The binder covers a patch on a DtxR family iron (metal) dependent repressor from Sharpea, where two helices lie beside a short loop and a pair of strands. Here is the target: MEERHLTESEEDYLESVLMITKEKGVCHSVDIVNHLQHRKSSVSVALSKLEEKGYLRKEGRDIILSDAGMKAAMHVYERHLFFKNTLMELGIDENQAEEEACAIEHDISDDTFRRIQARVQELRGEQ

The binder is a nanobody, numbered sequentially along its chain rather than by an antibody scheme. It starts as: EVQLVESGGGVVQPGGSLRLSCVASRILSDDGFMAWYRQTPGNQRDWLATIVYRMPNAYADSVKGRFTVSRDNAKNTVYLQMNSLRPEDTALYYCRDVFSNYWGQGTLVTVSS

Here is the predicted structure of the unmutated complex.
Amino acid sequence: MEERHLTESEEDYLESVLMITKEKGVCHSVDIVNHLQHRKSSVSVALSKLEEKGYLRKEGRDIILSDAGMKAAMHVYERHLFFKNTLMELGIDENQAEEEACAIEHDISDDTFRRIQARVQELRGEQ
Amino acid sequence: EVQLVESGGGVVQPGGSLRLSCVASRILSDDGFMAWYRQTPGNQRDWLATIVYRMPNAYADSVKGRFTVSRDNAKNTVYLQMNSLRPEDTALYYCRDVFSNYWGQGTLVTVSS
């Protein structure tokens, strides 16, 4: 039975739509091509599949996250930001922290992430 | 259904300031995704600023350092503080709930001596 949850690639697309829209006010497929450095045909296929799954919609050339797409994109972004900031607090430079945060955020389960997040916040509050 | 009402537009001299408000009909909760745009006659709407929960605000280069977006979730309101206004800032200003793709009616800003 085919899994219905998002792949790492699909999460990257949704996060890209969020970031591009935040930074430019609109997101078009070419913006995603430039952002992810994926082929135009791959971007087109991925966007069509994500639209079919209900994570985004196309209005003319504009790519707009649905409620579900926004929640998924924000979840990925929050993981990314948490790991990046935590690594920087440990003295890792911003570029390396960014790269390593991207790698970590896809490799852990949501349950594991939430447990790590809660524990780190608790330890910070003790100081 | 989201409804957005902009206000605070008016006539101001160059170098002046205005604060625009955008009141939303639904609670602007932790997942709000709001943006400001402006439009001159015969042109497309130009993006100006974005405010999204738990993300840094973003600004178009043309307004960085002069405009500041902020929000008051208790009032379901997003603000655009516009300082150092110039004649080229004359436009109809819109807010947008990006998630729902709903737009307000616009509020007119005129910058002239």

Every structure and every change in binding here is computed, not measured. Each step makes one or more swaps in the best design so far, which we call the reference. The first reference is the starting design, which has no reliably predicted position on the target.

Is D31L, in the binder's CDR1 loop, worth pursuing? Yes, it is predicted to bind far better. The nanobody now finds a definite pose, with Leu31 against the target's Met70. Trading a carboxylate for a hydrocarbon plausibly suits that greasy methionine, though without a trustworthy earlier pose we cannot say what Asp31 was doing. This variant becomes the reference.

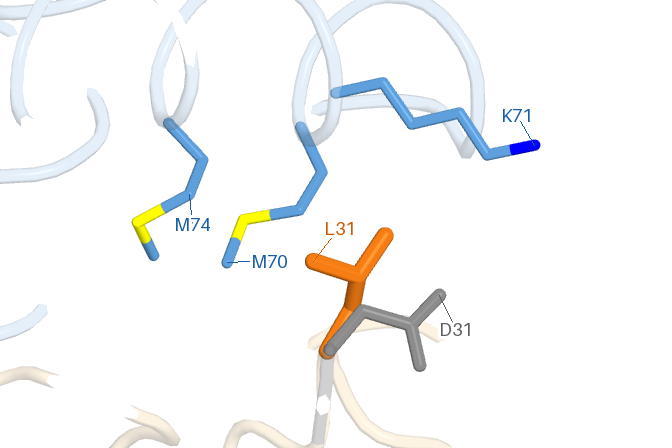
D31L beside the target's Met70, Lys71 and Met74, with the old side chain gray, the new one orange and target residues blue. The close-ups each come from a single predicted structure, whose polar contacts are dashed; only those that persist from model to model count as bonds in the text.

Is binding diminished by F33Y in CDR1 together with T50N, Y53F and P56A in CDR2? Yes, the predicted loss is large, and no dependable pose remains. In the reference, Phe33 rests on the target's Leu18, Thr21, Lys22 and Met70, while Tyr53 grazes Met74. Thr50 hydrogen bonds to the backbone of Lys22, and Pro56 bonds to that lysine through its own backbone. So much changes around one target residue that no single swap can be blamed.

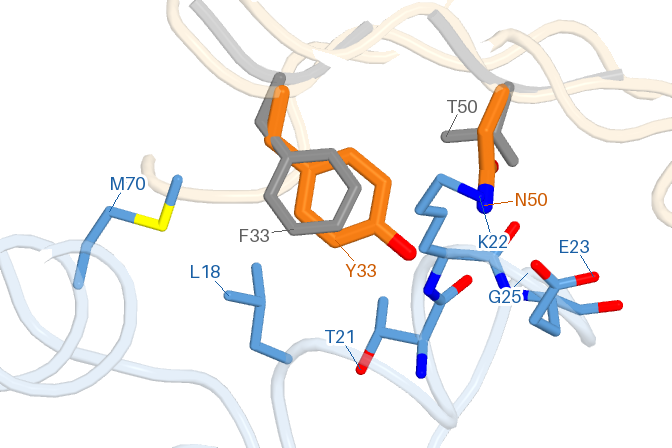
F33Y and T50N laid onto the reference pose, near the target's Leu18, Thr21, Lys22 and Met70.

How does M55R, in CDR2, compare with the reference? It is predicted to underperform badly, with no settled pose. The binder's Met55 nestles among the target's Leu18, Met19, Lys22, Met74 and Tyr77, bridging both helices. Arginine is also long and flexible, but it probably puts a charge where the surroundings are mostly oily and the lysine is already positive.

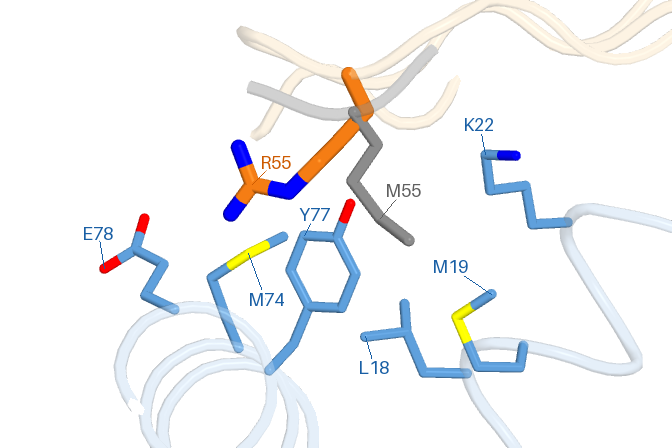
M55R laid onto the reference pose, among the target's Leu18, Met19, Lys22, Met74 and Tyr77.

Does F33L undermine what the reference does well? Yes, predicted binding falls sharply and the pose becomes uncertain. Leucine keeps this CDR1 position hydrophobic, yet that is evidently not enough. The broad, flat ring of Phe33 may fit better across the target's Leu18, Thr21, Lys22 and Met70.

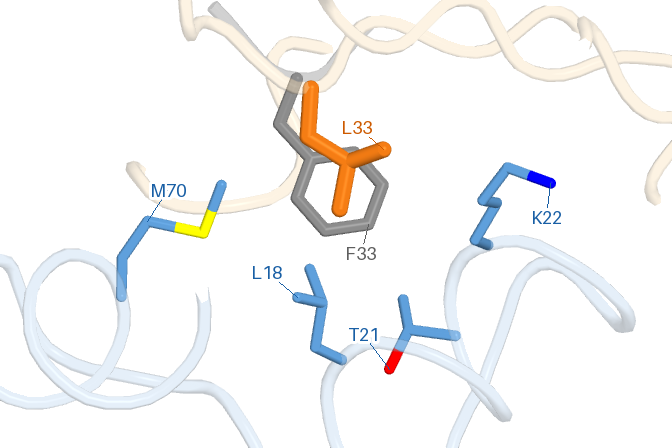
F33L laid onto the reference pose, facing the target's Leu18, Thr21, Lys22 and Met70.

Would we prefer a variant with F33P, M55R and the CDR3 swaps V98L and F99R? No, the reference is predicted to bind far better, and the variant cannot be placed with confidence. Besides Phe33 and Met55, it gives up Val98, which brushes the target's Thr21 and Ile64, and Phe99, which lies on Ser66, Asp67 and Met70. M55R was damaging enough alone, so this step says little about its companions.

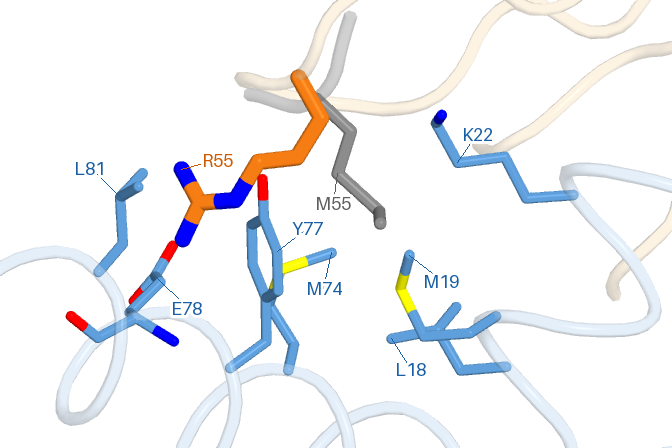
M55R from the combined variant, laid onto the reference pose near the target's Leu18, Met19, Met74 and Tyr77.

Is N101H, in CDR3, worth pursuing? No, it is predicted to bind worse. Asn101 hydrogen bonds to the target's Glu59 and leans on Ile64, whereas histidine makes no lasting contact. The binder's Arg96 also loses its bond to the backbone of the target's Gly25. A compact amide seems to suit these strands better than a bulkier ring.

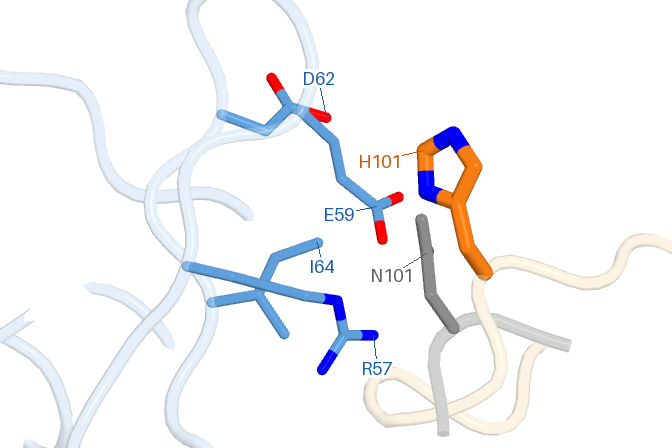
N101H near the target's Arg57, Glu59, Asp62 and Ile64.

Does A58S, in CDR2, diminish binding? No, predicted binding is enhanced. Ala58 already touches the target's Lys22 and Glu23, and serine keeps that packing while hydrogen bonding to both. A hydroxyl can donate and accept, which likely makes it a good partner for this polar pair at little cost in space. Ser58 joins Leu31 in the reference.

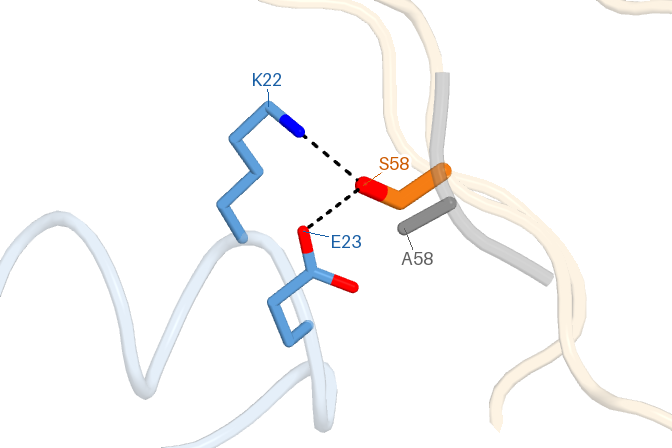
A58S next to the target's Lys22 and Glu23.

How does N57D, next door in CDR2, measure up? It probably matches the reference in predicted binding. Asparagine and aspartate both only skim the target's Lys22, and the added negative charge forms no salt bridge. The reference keeps Asn57.

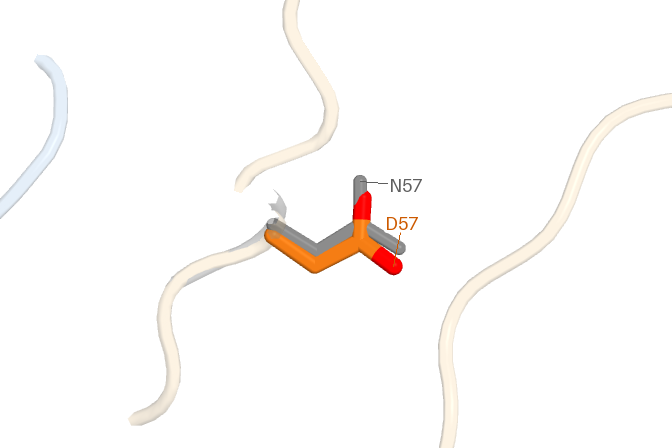
N57D, with no target residue close enough to be drawn.

Does S100T, in CDR3, undermine the reference? No, it keeps pace in the prediction. Serine and threonine each sit just within reach of the target's Arg57, so the extra methyl group apparently has little to press against. The reference stays as it is.

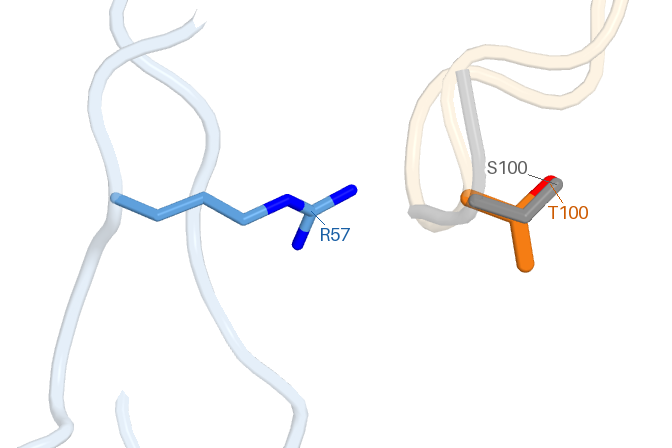
S100T near the target's Arg57.

Would F99A be preferred for engaging the target? No, the reference is predicted to bind better. Alanine retains this CDR3 position's backbone hydrogen bond to the target's Arg57 but loses the ring's contact with Met70. The binder's Ser100 gains a backbone bond to Arg57, while its Met55 slips off the target's Met19. Position 99 seems to need a side chain that reaches the nearby helix.

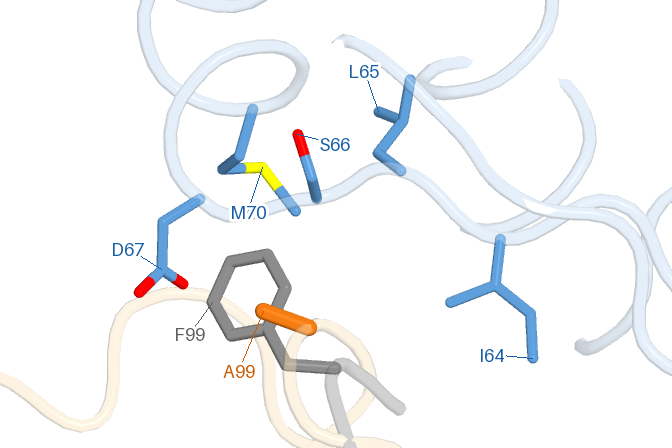
F99A facing the target's Leu65, Ser66, Asp67 and Met70.

Is the combination of F33P, V98L, F99L and S100T worth pursuing? Not for binding, which is predicted to be about unchanged. Pro33 touches the target's Met70 instead of Leu18, Thr21 and Lys22, while Leu98 now presses on Thr21. Leu99 keeps the backbone bond to Arg57 and reaches Leu65 as well as Met70, and Thr100 stays marginal. The leucines may make up for the missing Phe33 ring, but the swaps cannot be separated, and none is kept.

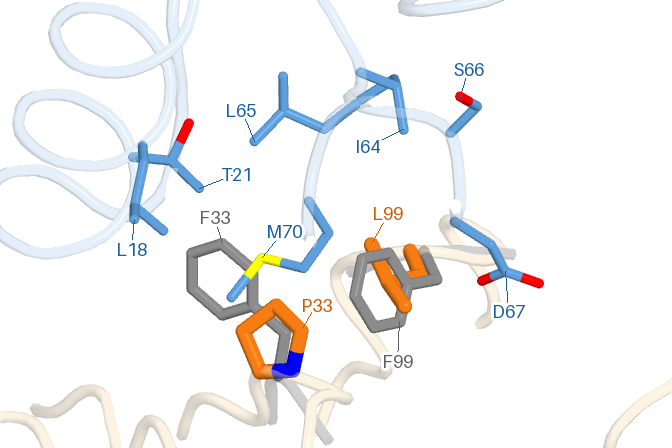
F99L and F33P with the target's Leu18, Thr21, Leu65 and Met70.

Do G32S, Y53I, F99R and S100T, spread over all three CDR loops, diminish binding? No, together they are predicted to enhance it. Arg99 holds the backbone bond to the target's Arg57 and exchanges packing on Met70 for a salt bridge with Asp67. Position 32 still makes no steady contact, Ile53 grazes Met74 as tyrosine did, and Thr100 skims Arg57 and Glu59.

Elsewhere, the binder's Arg54 settles against the target's Met74, and Leu31 leaves Met70 and Lys71. The salt bridge is an appealing explanation, but the gain belongs to the group. All four swaps enter the reference.

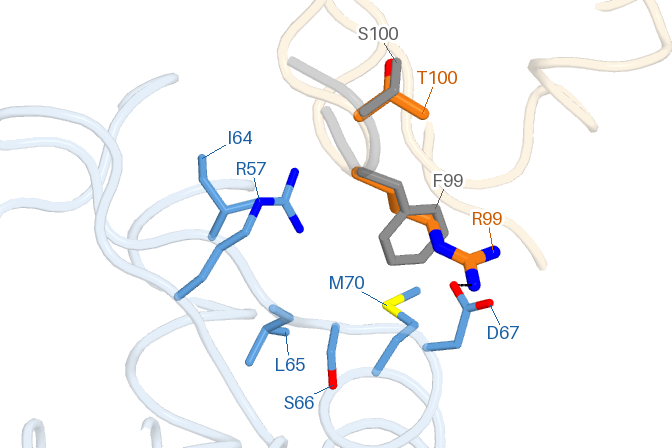
F99R and S100T near the target's Arg57, Asp67 and Met70.

How does R99Y compare with this reference? It is predicted to underperform by a wide margin. Tyrosine keeps the backbone bond to the target's Arg57 and lies on Met70, much as phenylalanine did, but the salt bridge to Asp67 disappears. The binder's Arg54 also comes away from Met74. In this background, pairing with the aspartate appears to be worth more than aromatic packing.

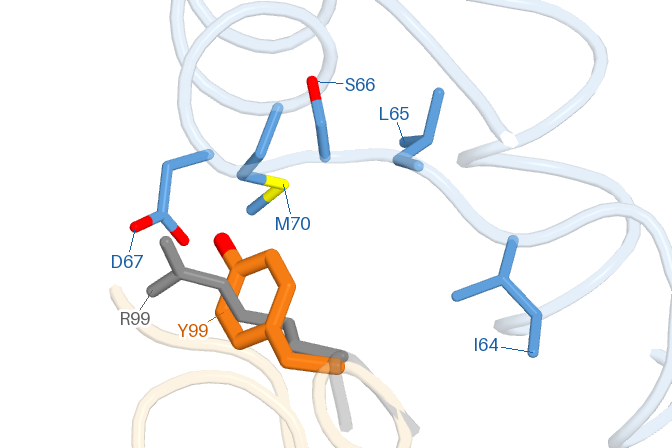
R99Y beside the target's Ser66, Asp67 and Met70.

Does T100R undermine what the reference does well? No, predicted binding stays about level. Threonine brushes the target's Arg57 and Glu59, and arginine brushes Arg57 and Asp67 without forming a salt bridge. The binder's Arg99 picks up contact with Met70, to no evident benefit. Position 100 looks like a tolerant edge of the interface, and Thr100 remains.

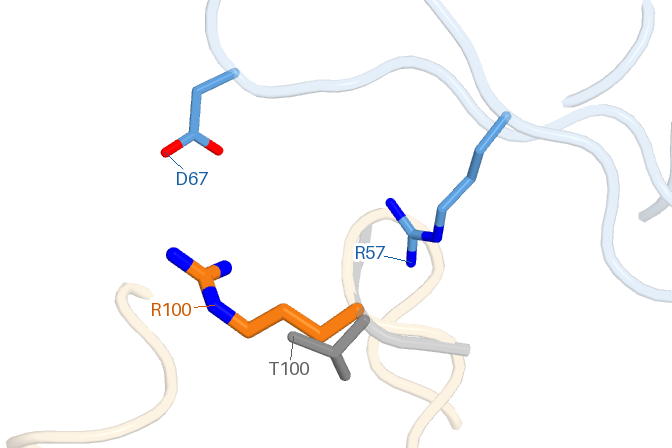
T100R near the target's Arg57 and Asp67.

Would S58D be preferred over the reference? No, neither is predicted to bind better. Aspartate replaces serine's hydrogen bonds with a salt bridge to the target's Lys22, but it also sits close to the negative Glu23. Attraction and repulsion may roughly cancel, and a new contact between the binder's Asn101 and the target's Glu59 does not tip the balance. Ser58 stays.

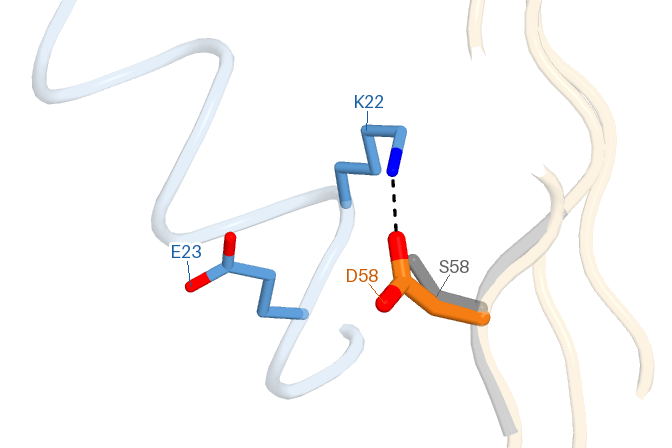
S58D alongside the target's Lys22 and Glu23.

Is R96V, at the base of CDR3, worth pursuing? No, it is predicted to bind far worse. Arg96 hydrogen bonds to the backbone of the target's Gly25 and forms a salt bridge with Asp62, tying the loop and a strand to the binder. Short, nonpolar valine can do neither and has no stable contact. The nanobody adopts a different pose, which suggests that the arginine helps set its orientation.

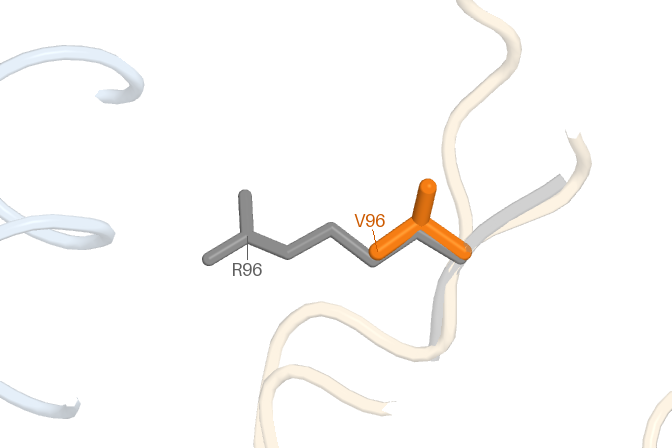
R96V with the old binder laid onto the new pose, and no target residue close enough to be drawn.

Does F33P on its own diminish binding? Yes, predicted binding drops. Where the CDR1 phenylalanine spans the target's Leu18, Thr21, Lys22 and Met70, proline only grazes Thr21. The binder's Leu31 returns to Met70 and Lys71, perhaps softening the loss. The contacts do not explain why proline costs less than leucine did, though the two were tried in different references. Phe33 is retained.

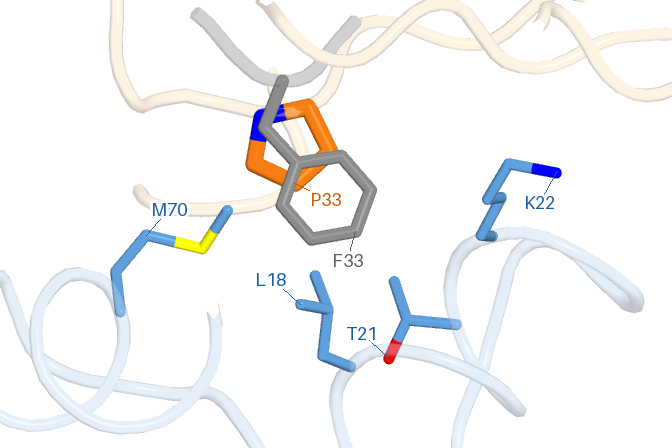
F33P facing the target's Leu18, Thr21, Lys22 and Met70.

The best design overall carries D31L, G32S, Y53I, A58S, F99R and S100T. It has a confidently modelled interface and is predicted to bind far better than the start. Its sequence is: EVQLVESGGGVVQPGGSLRLSCVASRILSDLSFMAWYRQTPGNQRDWLATIVIRMPNSYADSVKGRFTVSRDNAKNTVYLQMNSLRPEDTALYYCRDVRTNYWGQGTLVTVSS

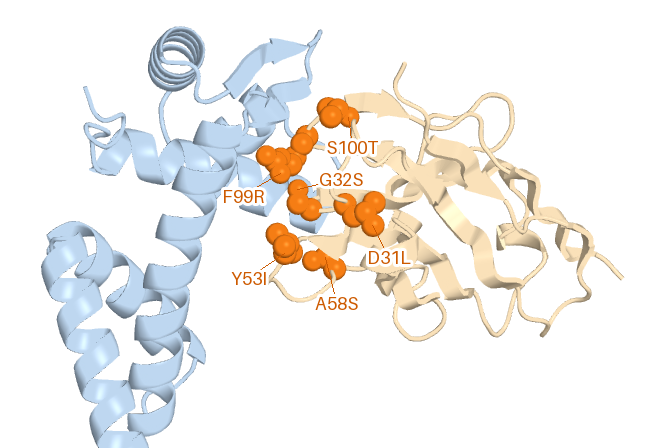
The whole final complex, with the target pale blue, the binder pale orange and side chains that differ from the start as orange spheres.

For this target, the predictions favor a hydrophobic center across the two helices. That means phenylalanine at binder position 33, over the target's Leu18 and Met70, and methionine at 55, between Met19, Met74 and Tyr77. Leucine is favored over aspartate at 31, although its contact with Met70 is absent from the final model. The framework's Tyr37 and Trp47, never varied, cover the target's Gly25 loop.

Around that center, the predictions favor well-placed polar partners. The binder's Thr50 and Pro56 hydrogen bond to the target's Lys22, and a small polar residue at 58 serves Lys22 and Glu23. Asn101 meets Glu59, while the arginines at 54, 96 and 99 pair with the target's Glu78, Asp62 and Asp67, respectively.

They argue against arginine at 55, a lone swap to leucine or proline at 33, valine at 96, alanine or tyrosine at 99, and histidine at 101. Adding charge at the fringe, at 57 or 100, brings no predicted gain. Charge appears to help where it reaches an opposite charge on the target without crowding a like one.